Mutating an antibody Fv against a deazaflavin-dependent nitroreductase

The target is a deazaflavin-dependent nitroreductase from Actinomycetota, its residues written without a prefix: MKKLLAYKTPNWSLKLMNAAHRAILKISGGKLLRTYGAMKILELTTTGRKSGQQHTILLSSPVQVGEKWLVVASKGGDPKHPAWYLNLAANPQVTFNPPGEPPVKALASTVTSPEERAELWPKVVKAFWQYAFYQYRTERQIPLVWLEPVKG

The starting Fv, its residues marked VH or VL and numbered sequentially along each chain: VH: EVQLVESGGGVVQPGGSLRLSCAASGFTSKYDAMHWVRQAPGKGLEWVSVILLADGSTYYADSVKGRFSISRDDSKNSLYLQMNSLRTEDTALYYCAKDIRRRSSDGSGKLKFKAVWGQGTTVTVSS VL: QSVLTQPPSASGTPGQRVTISCSGSSSNIGINSVNWYQQLPGTAPKLLIYSDDDRPSGVPDRFSGSKSGTSASLAISGLQSEDEADYYCAAWDDSEPYVFGGGTKLTVL

Backbone model:
Amino acid sequence: MKKLLAYKTPNWSLKLMNAAHRAILKISGGKLLRTYGAMKILELTTTGRKSGQQHTILLSSPVQVGEKWLVVASKGGDPKHPAWYLNLAANPQVTFNPPGEPPVKALASTVTSPEERAELWPKVVKAFWQYAFYQYRTERQIPLVWLEPVKG
Amino acid sequence: EVQLVESGGGVVQPGGSLRLSCAASGFTSKYDAMHWVRQAPGKGLEWVSVILLADGSTYYADSVKGRFSISRDDSKNSLYLQMNSLRTEDTALYYCAKDIRRRSSDGSGKLKFKAVWGQGTTVTVSS
Amino acid sequence: QSVLTQPPSASGTPGQRVTISCSGSSSNIGINSVNWYQQLPGTAPKLLIYSDDDRPSGVPDRFSGSKSGTSASLAISGLQSEDEADYYCAAWDDSEPYVFGGGTKLTVL
């Protein structure tokens, strides 16, 4: 059953979703919430652009190509970018992991090619159709970000 | 100023098909959404379908999924509704509506969506 | 049964204030903007309120909208005989992409 998420999702409901996911992960040892529909769940850790402190958030990835995971800075269609996107734009060295797995060092890169975006956006919407409504309610072009593991 | 004019309604037997058109005058932004909404005789408003113009994605009410198809011709500034396998319960006045994007004047960056309606075209499905 | 619940009728006398309620859920009104439409007999719906409380140009300021939690309200002050119409609330929904209330027939006595 597919549900239409509200295209004007408030920040508090995004926080509630994240808290619910964390509670379920804590109870299940991270095994139960590895996917959300056609998307894969991950923890992303960024460096605060003002504080320098590490911040970890749960996100969903609608597309993976090889070892690269795509994340979507939608913030439910909020007119402002999410803090985690601003952090990785300032410092693209991040870590991410599926829940319950060790963090992996990665380089974040925003998709800037209009041709690449035109190829990716339909796949993003196919995985989670509500992204189309998030884009509909904001003037900012919602960033798509590749998380690419760094090899030693 | 945006005006919407529907056409293509008529009388058809159950199982038949009709194609409704909605001609829009004035500017249509790629950030607009366009809807079909219907109203059966003596009944309230029922949402039928929407197309989001930015990416062309389409969505339908459960009552019409698999039978109706919404589409857009940007070159003619027109919206269409292909209606197949029509049933008597599809009898209604069909409206075209457009959600026009507006910026909030309060500086928040929030968007508002102002709807504009056409006058409707009548579809009668009877044997 | 409509996803958004409105009283089927309302009434008032000229000059009075009348309110029309619209009850929804967290999947629609709780997270989405509400529009209100006026439909005079034999005419197409006309936008009366959008984005919960905004009036389009040409709508008198005696019409106002508000939202609290999962409910919305349309208020009509200084009621006039020409306000006799059907009134609908509408919102996006995360399951039923777009929903209307069942409508409220307003009678001016």

All structures and binding effects here come from prediction, and none has been measured.

1. Problem: VH D99 only grazes the target's Y136, and VH S108 its P79. Does VH D99R + VH S108D gain or lose affinity? Solution: It loses a great deal of predicted affinity, so the starting design remains the incumbent. The variant cannot be placed reliably on the target, leaving no contacts to explain why.

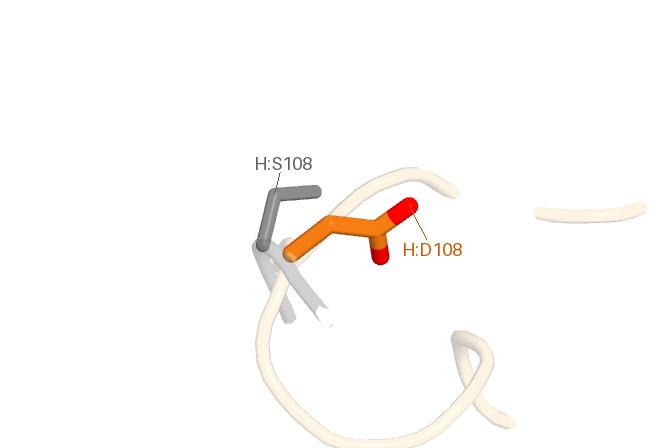
VH S108D on the incumbent's pose, with the old side chain gray, the new one orange and no target residue (otherwise blue) near enough to draw. In every panel, a dashed line is a polar contact in that particular model; only those that persist from model to model count as bonds in the text.

2. Problem: VH G109 brushes P79, while VH L111 rests against R137, T138 and E139. Does VH G109I + VH L111M strengthen binding? Solution: No, predicted binding gets far weaker. No trustworthy pose emerges; the loop may need glycine's flexibility, leucine's shape or both.

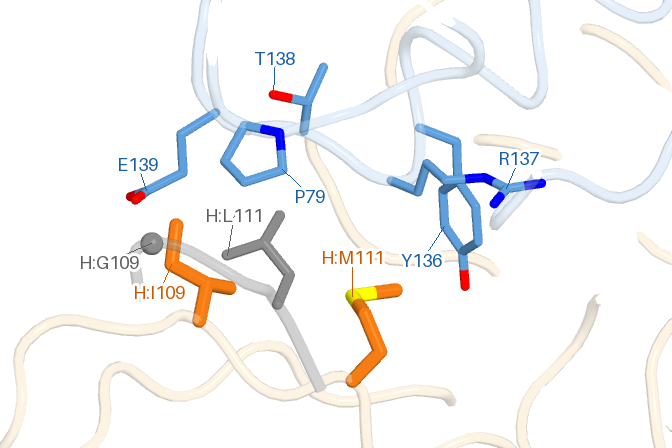
VH G109I + VH L111M on the incumbent's pose, with P79 and Y136 through E139.

3. Problem: VH L52 lies against A132, F133 and Y136, and VH F113 against Y7, Y136 and R137. How should VH L52P + VH F113I rank against the incumbent? Solution: Far below it in predicted binding. The pose is uncertain, but shrinking two hydrophobic side chains plausibly leaves Y136 poorly covered.

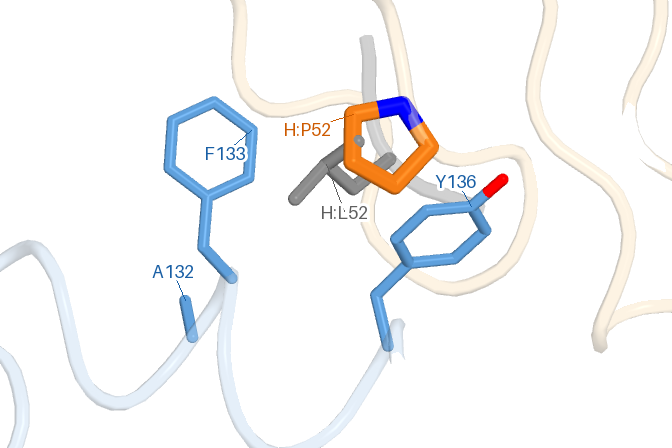
VH L52P with A132, F133 and Y136.

4. Problem: VH R101 forms a salt bridge with E139, and VL S95 has no lasting contact. Does VH R101N + VL S95T gain or lose affinity? Solution: It is predicted to lose heavily. Asparagine lacks arginine's reach and charge, though without a dependable pose that explanation is a guess.

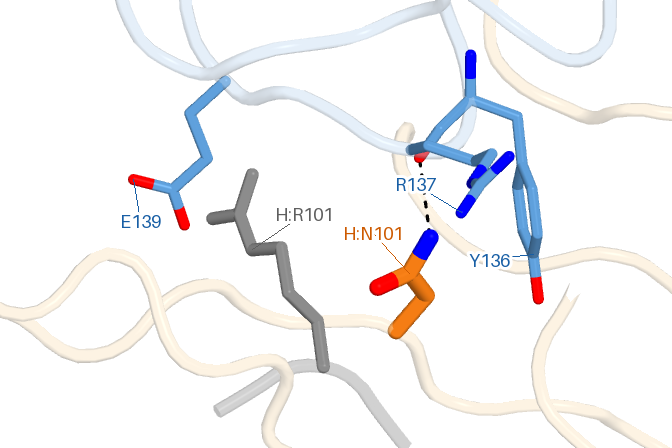
VH R101N with Y136, R137 and E139.

5. Problem: VH L111 covers R137 through E139, while VL S95 holds nothing steadily. Does VH L111G + VL S95A strengthen binding? Solution: No, computed binding is much weaker. The new contacts are unresolved, but glycine has no side chain to replace leucine's packing, which may account for the loss.

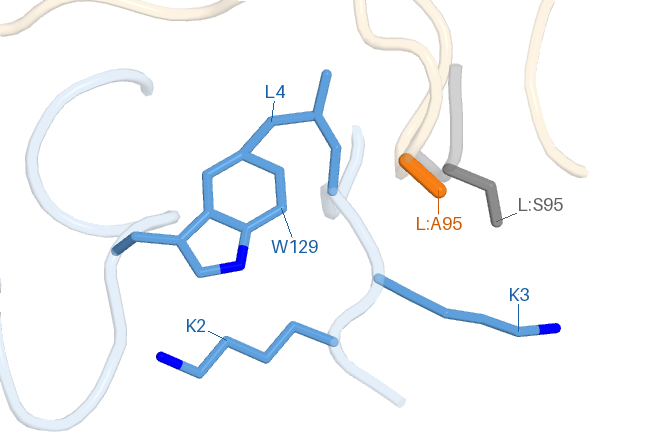
VL S95A on the incumbent's pose, with K2, K3, L4 and W129.

6. Problem: VH L52 touches A132, F133 and Y136; VL W92 leans on Y7 and F133 and hydrogen-bonds to Y7. Where does VH L52I + VL W92Y rank? Solution: Below the incumbent, by prediction. In a shifted pose, both new residues meet F133 and Y136 but lose A132 and Y7, respectively. VH R101 gains a hydrogen bond to Y136's backbone, while VH D55 loses one to W121. The losses probably outweigh the gains.

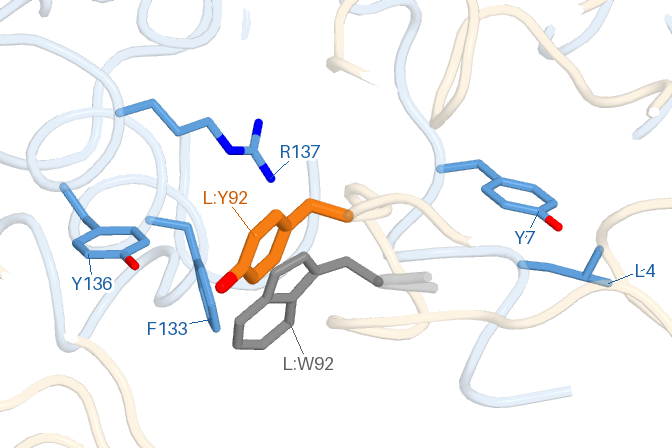
VL W92Y with Y7, F133, Y136 and R137.

7. Problem: VH R101 pairs with E139, and VH G109 skims P79. Does VH R101N + VH G109P gain or lose affinity? Solution: Predicted affinity falls sharply, with no reliable pose. This echoes round 4 and casts suspicion on VH R101N, though proline could also distort the loop.

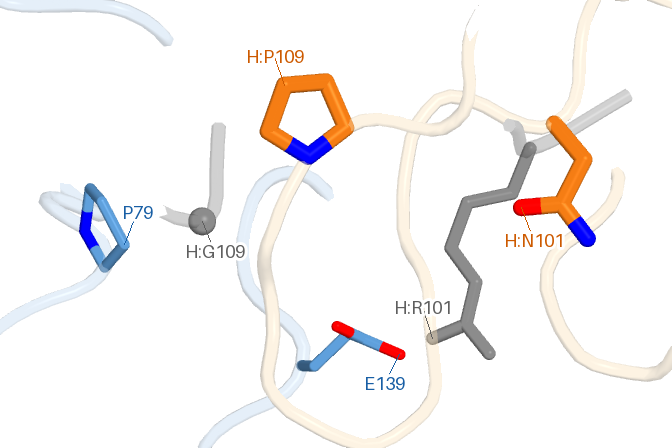
VH R101N + VH G109P on the incumbent's pose, with P79 and E139.

8. Problem: VL G30 has no stable contact, while VL N32 touches Y7 and hydrogen-bonds to its backbone. Does VL G30Y + VL N32L strengthen binding? Solution: Yes, predicted binding strengthens, and this becomes the incumbent. The pose shifts: VL Y30 meets W12, VL L32 lies against R137, and VH V50 and VL P97 reach F133. Burying more nonpolar surface probably repays the lost hydrogen bond.

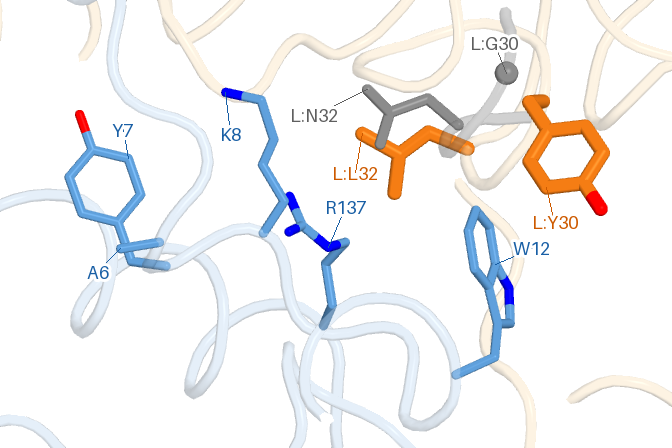
VL G30Y + VL N32L with Y7, K8, W12 and R137.

9. Problem: VH S108 and VH K110 both graze P79. How should VH S108N + VH K110R rank? Solution: Below the incumbent in modelled binding. Both replacements still only graze P79, so the contacts do not explain the drop.

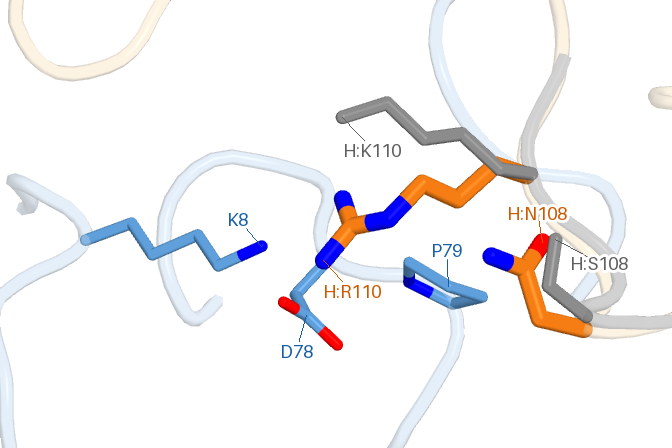
VH S108N + VH K110R with K8, D78 and P79.

10. Problem: VH L52 and VL W92 both press on F133 and Y136, and the leucine also reaches A132. Does VH L52F + VL W92H gain or lose affinity? Solution: It suffers a large predicted loss. The pose moves, VH F52 misses A132, and VL H92 keeps only F133. VH V50, VH Y59 and VL P97 all leave F133. Disrupted packing seems to outweigh a new hydrogen bond from VH R101 to Y136's backbone.

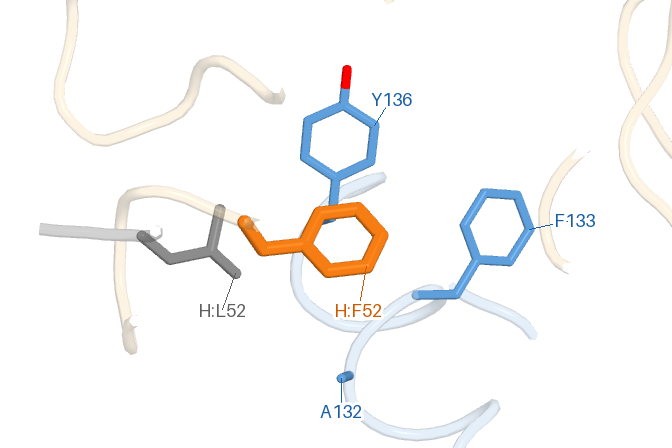
VH L52F with A132, F133 and Y136.

11. Problem: VH Y31 and VH D99 make only glancing contact with Y136. Does VH Y31R + VH D99P strengthen binding? Solution: No, it is expected to be far weaker. VH R31 hydrogen-bonds to T138's backbone, but the pose shifts, VH P99 has no steady partner, and VH R101 loses its E139 salt bridge. Proline may bend the base of CDR-H3 unfavorably.

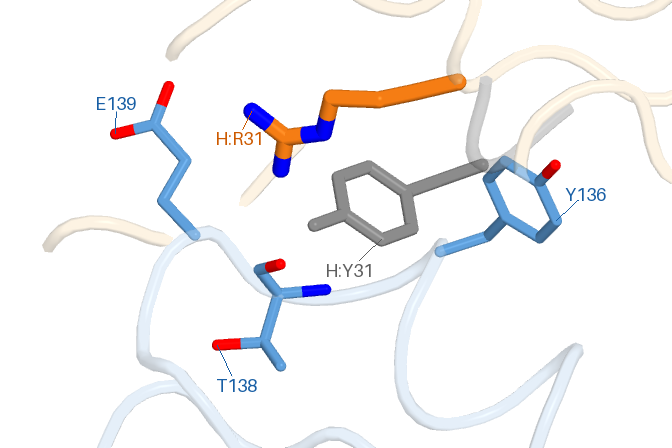
VH Y31R with Y136, T138 and E139, the incumbent laid onto the variant's pose.

12. Problem: The backbone of VL D94 hydrogen-bonds to Q130, and VL S95 brushes W129. Where does VL D94Y + VL S95Q rank? Solution: It is predicted to fall below the incumbent. The backbone bond survives, VL Q95 reaches L4 and VL L32 reaches F133. However, VH V50, VH L52 and VH Y59 all release F133, probably a poor trade.

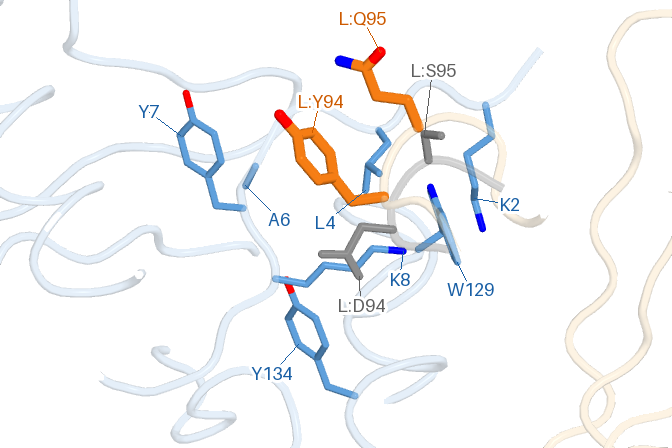
VL D94Y + VL S95Q with L4, Y7, W129 and Y134.

13. Problem: VH A33 sits against Y136, and VH Y59 against W129 and F133. Does VH A33G + VH Y59L gain or lose affinity? Solution: Neither; predicted affinity is about the same, and the incumbent stays. The backbone of VH G33 hydrogen-bonds to Y136, and VH L59 keeps both aromatic partners. Leucine may be an adequate substitute, or the two mutations may cancel.

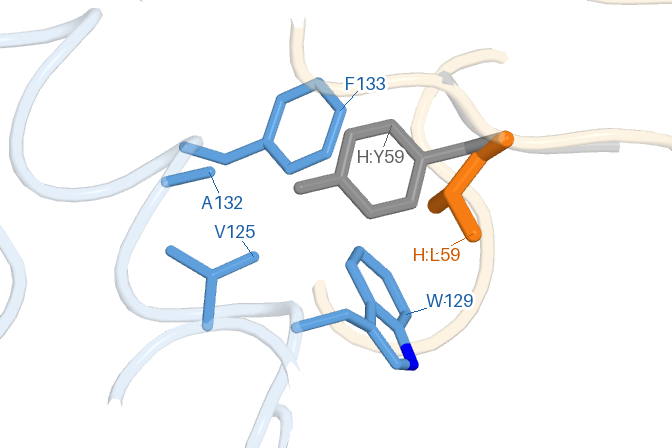
VH Y59L with V125, W129, A132 and F133.

14. Problem: VH D99 scarcely reaches Y136, while VH L111 spans R137 through E139. Does VH D99E + VH L111P strengthen binding? Solution: No, modelled binding is far weaker. VH E99 hydrogen-bonds to Y136 and pairs with R137, VH P111 keeps leucine's partners, and the shifted pose adds backbone hydrogen bonds. Yet VH R101 and VH R103 lose their E139 salt bridges, and VL L32 leaves R137. Those losses, or loop strain, may dominate.

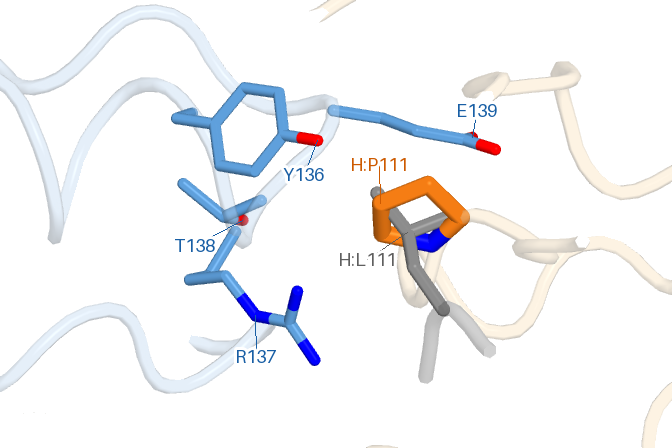
VH L111P with Y136 through E139.

15. Problem: VH Y31 skims Y136, and VH Y59 rests on W129 and F133. How should VH Y31K + VH Y59F rank? Solution: Above the incumbent in predicted binding, so it takes over. VH F59 adds A132, VH K31 lightly touches Y136 and E139, and VH R101 trades its salt bridge for packing against Y136. Dropping the hydroxyl may suit the nonpolar patch, and lysine may complement E139's charge; neither effect is isolated.

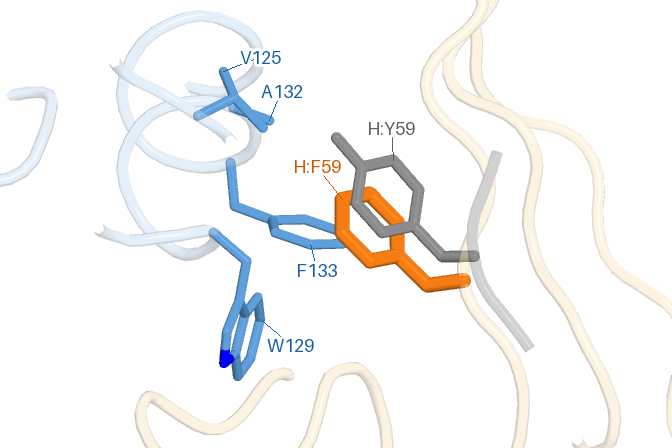
VH Y59F with V125, W129, A132 and F133.

16. Problem: VH S57 grazes V125 and A132, and VL E96 grazes W129. Does VH S57N + VL E96S gain or lose affinity? Solution: It gains predicted affinity and becomes the incumbent. VH N57 settles against A132, while VL S96 still only brushes W129. Asparagine's extra reach may help, as may removing a charge beside an aromatic patch.

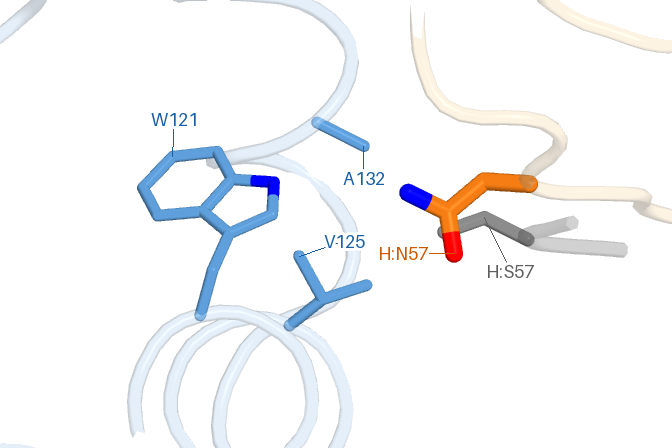
VH S57N with W121, V125 and A132.

17. Problem: VH F59 covers W129, A132 and F133, and VH D99 lightly touches Y136. Does VH F59Y + VH D99N strengthen binding? Solution: No, predicted binding gets far weaker. VH Y59 and VH N57 both miss A132, while VH N99 still just grazes Y136. The restored hydroxyl may disturb packing, and aspartate may support the loop in ways target contacts cannot show.

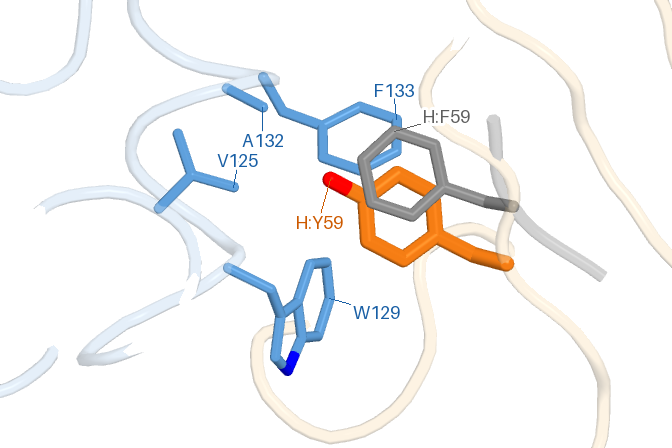
VH F59Y with V125, W129, A132 and F133.

The best design is the round 16 incumbent, carrying VH Y31K + VH S57N + VH Y59F + VL G30Y + VL N32L + VL E96S. It is predicted to bind far better than the start, with a confidently modelled interface.

Final sequence: VH: EVQLVESGGGVVQPGGSLRLSCAASGFTSKKDAMHWVRQAPGKGLEWVSVILLADGNTFYADSVKGRFSISRDDSKNSLYLQMNSLRTEDTALYYCAKDIRRRSSDGSGKLKFKAVWGQGTTVTVSS VL: QSVLTQPPSASGTPGQRVTISCSGSSSNIYILSVNWYQQLPGTAPKLLIYSDDDRPSGVPDRFSGSKSGTSASLAISGLQSEDEADYYCAAWDDSSPYVFGGGTKLTVL

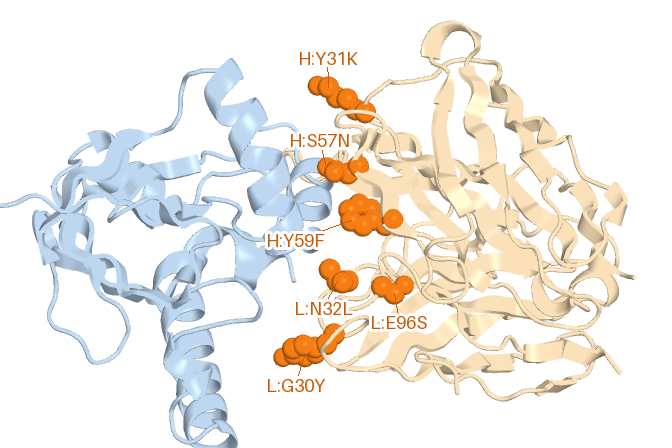
The final complex, with the target pale blue, the binder pale orange and side chains that differ from the start as orange spheres.

For this target, the predictions favor close, mostly nonpolar packing on the helical face bearing W129, A132, F133, Y136 and R137. VH V50, VH L52, VH F59 and VL P97 surround F133, while VH N57 adds contact with A132. Small VH A33 and aromatic VH F113 and VL W92 cover Y136, and VL L32 lies against R137. Hydrogen bonds join VH D55 to W121 and the backbone of VL D94 to Q130.

At the target's acidic loops, they favor long, positive side chains: VH R103 pairs with E139 and VH K110 with D78. Nearby, VH R101 hydrogen-bonds to the backbone of Y136 and T138, and VH L111 covers R137 through E139.

They disfavor loosening the packing around F133, or replacing VH L52, VH D99, VH R101, VH L111 or VL W92, although every such mutation comes paired with another. New polar contacts alone do not ensure better predicted binding, and a residue that hardly meets the target may still be worth keeping.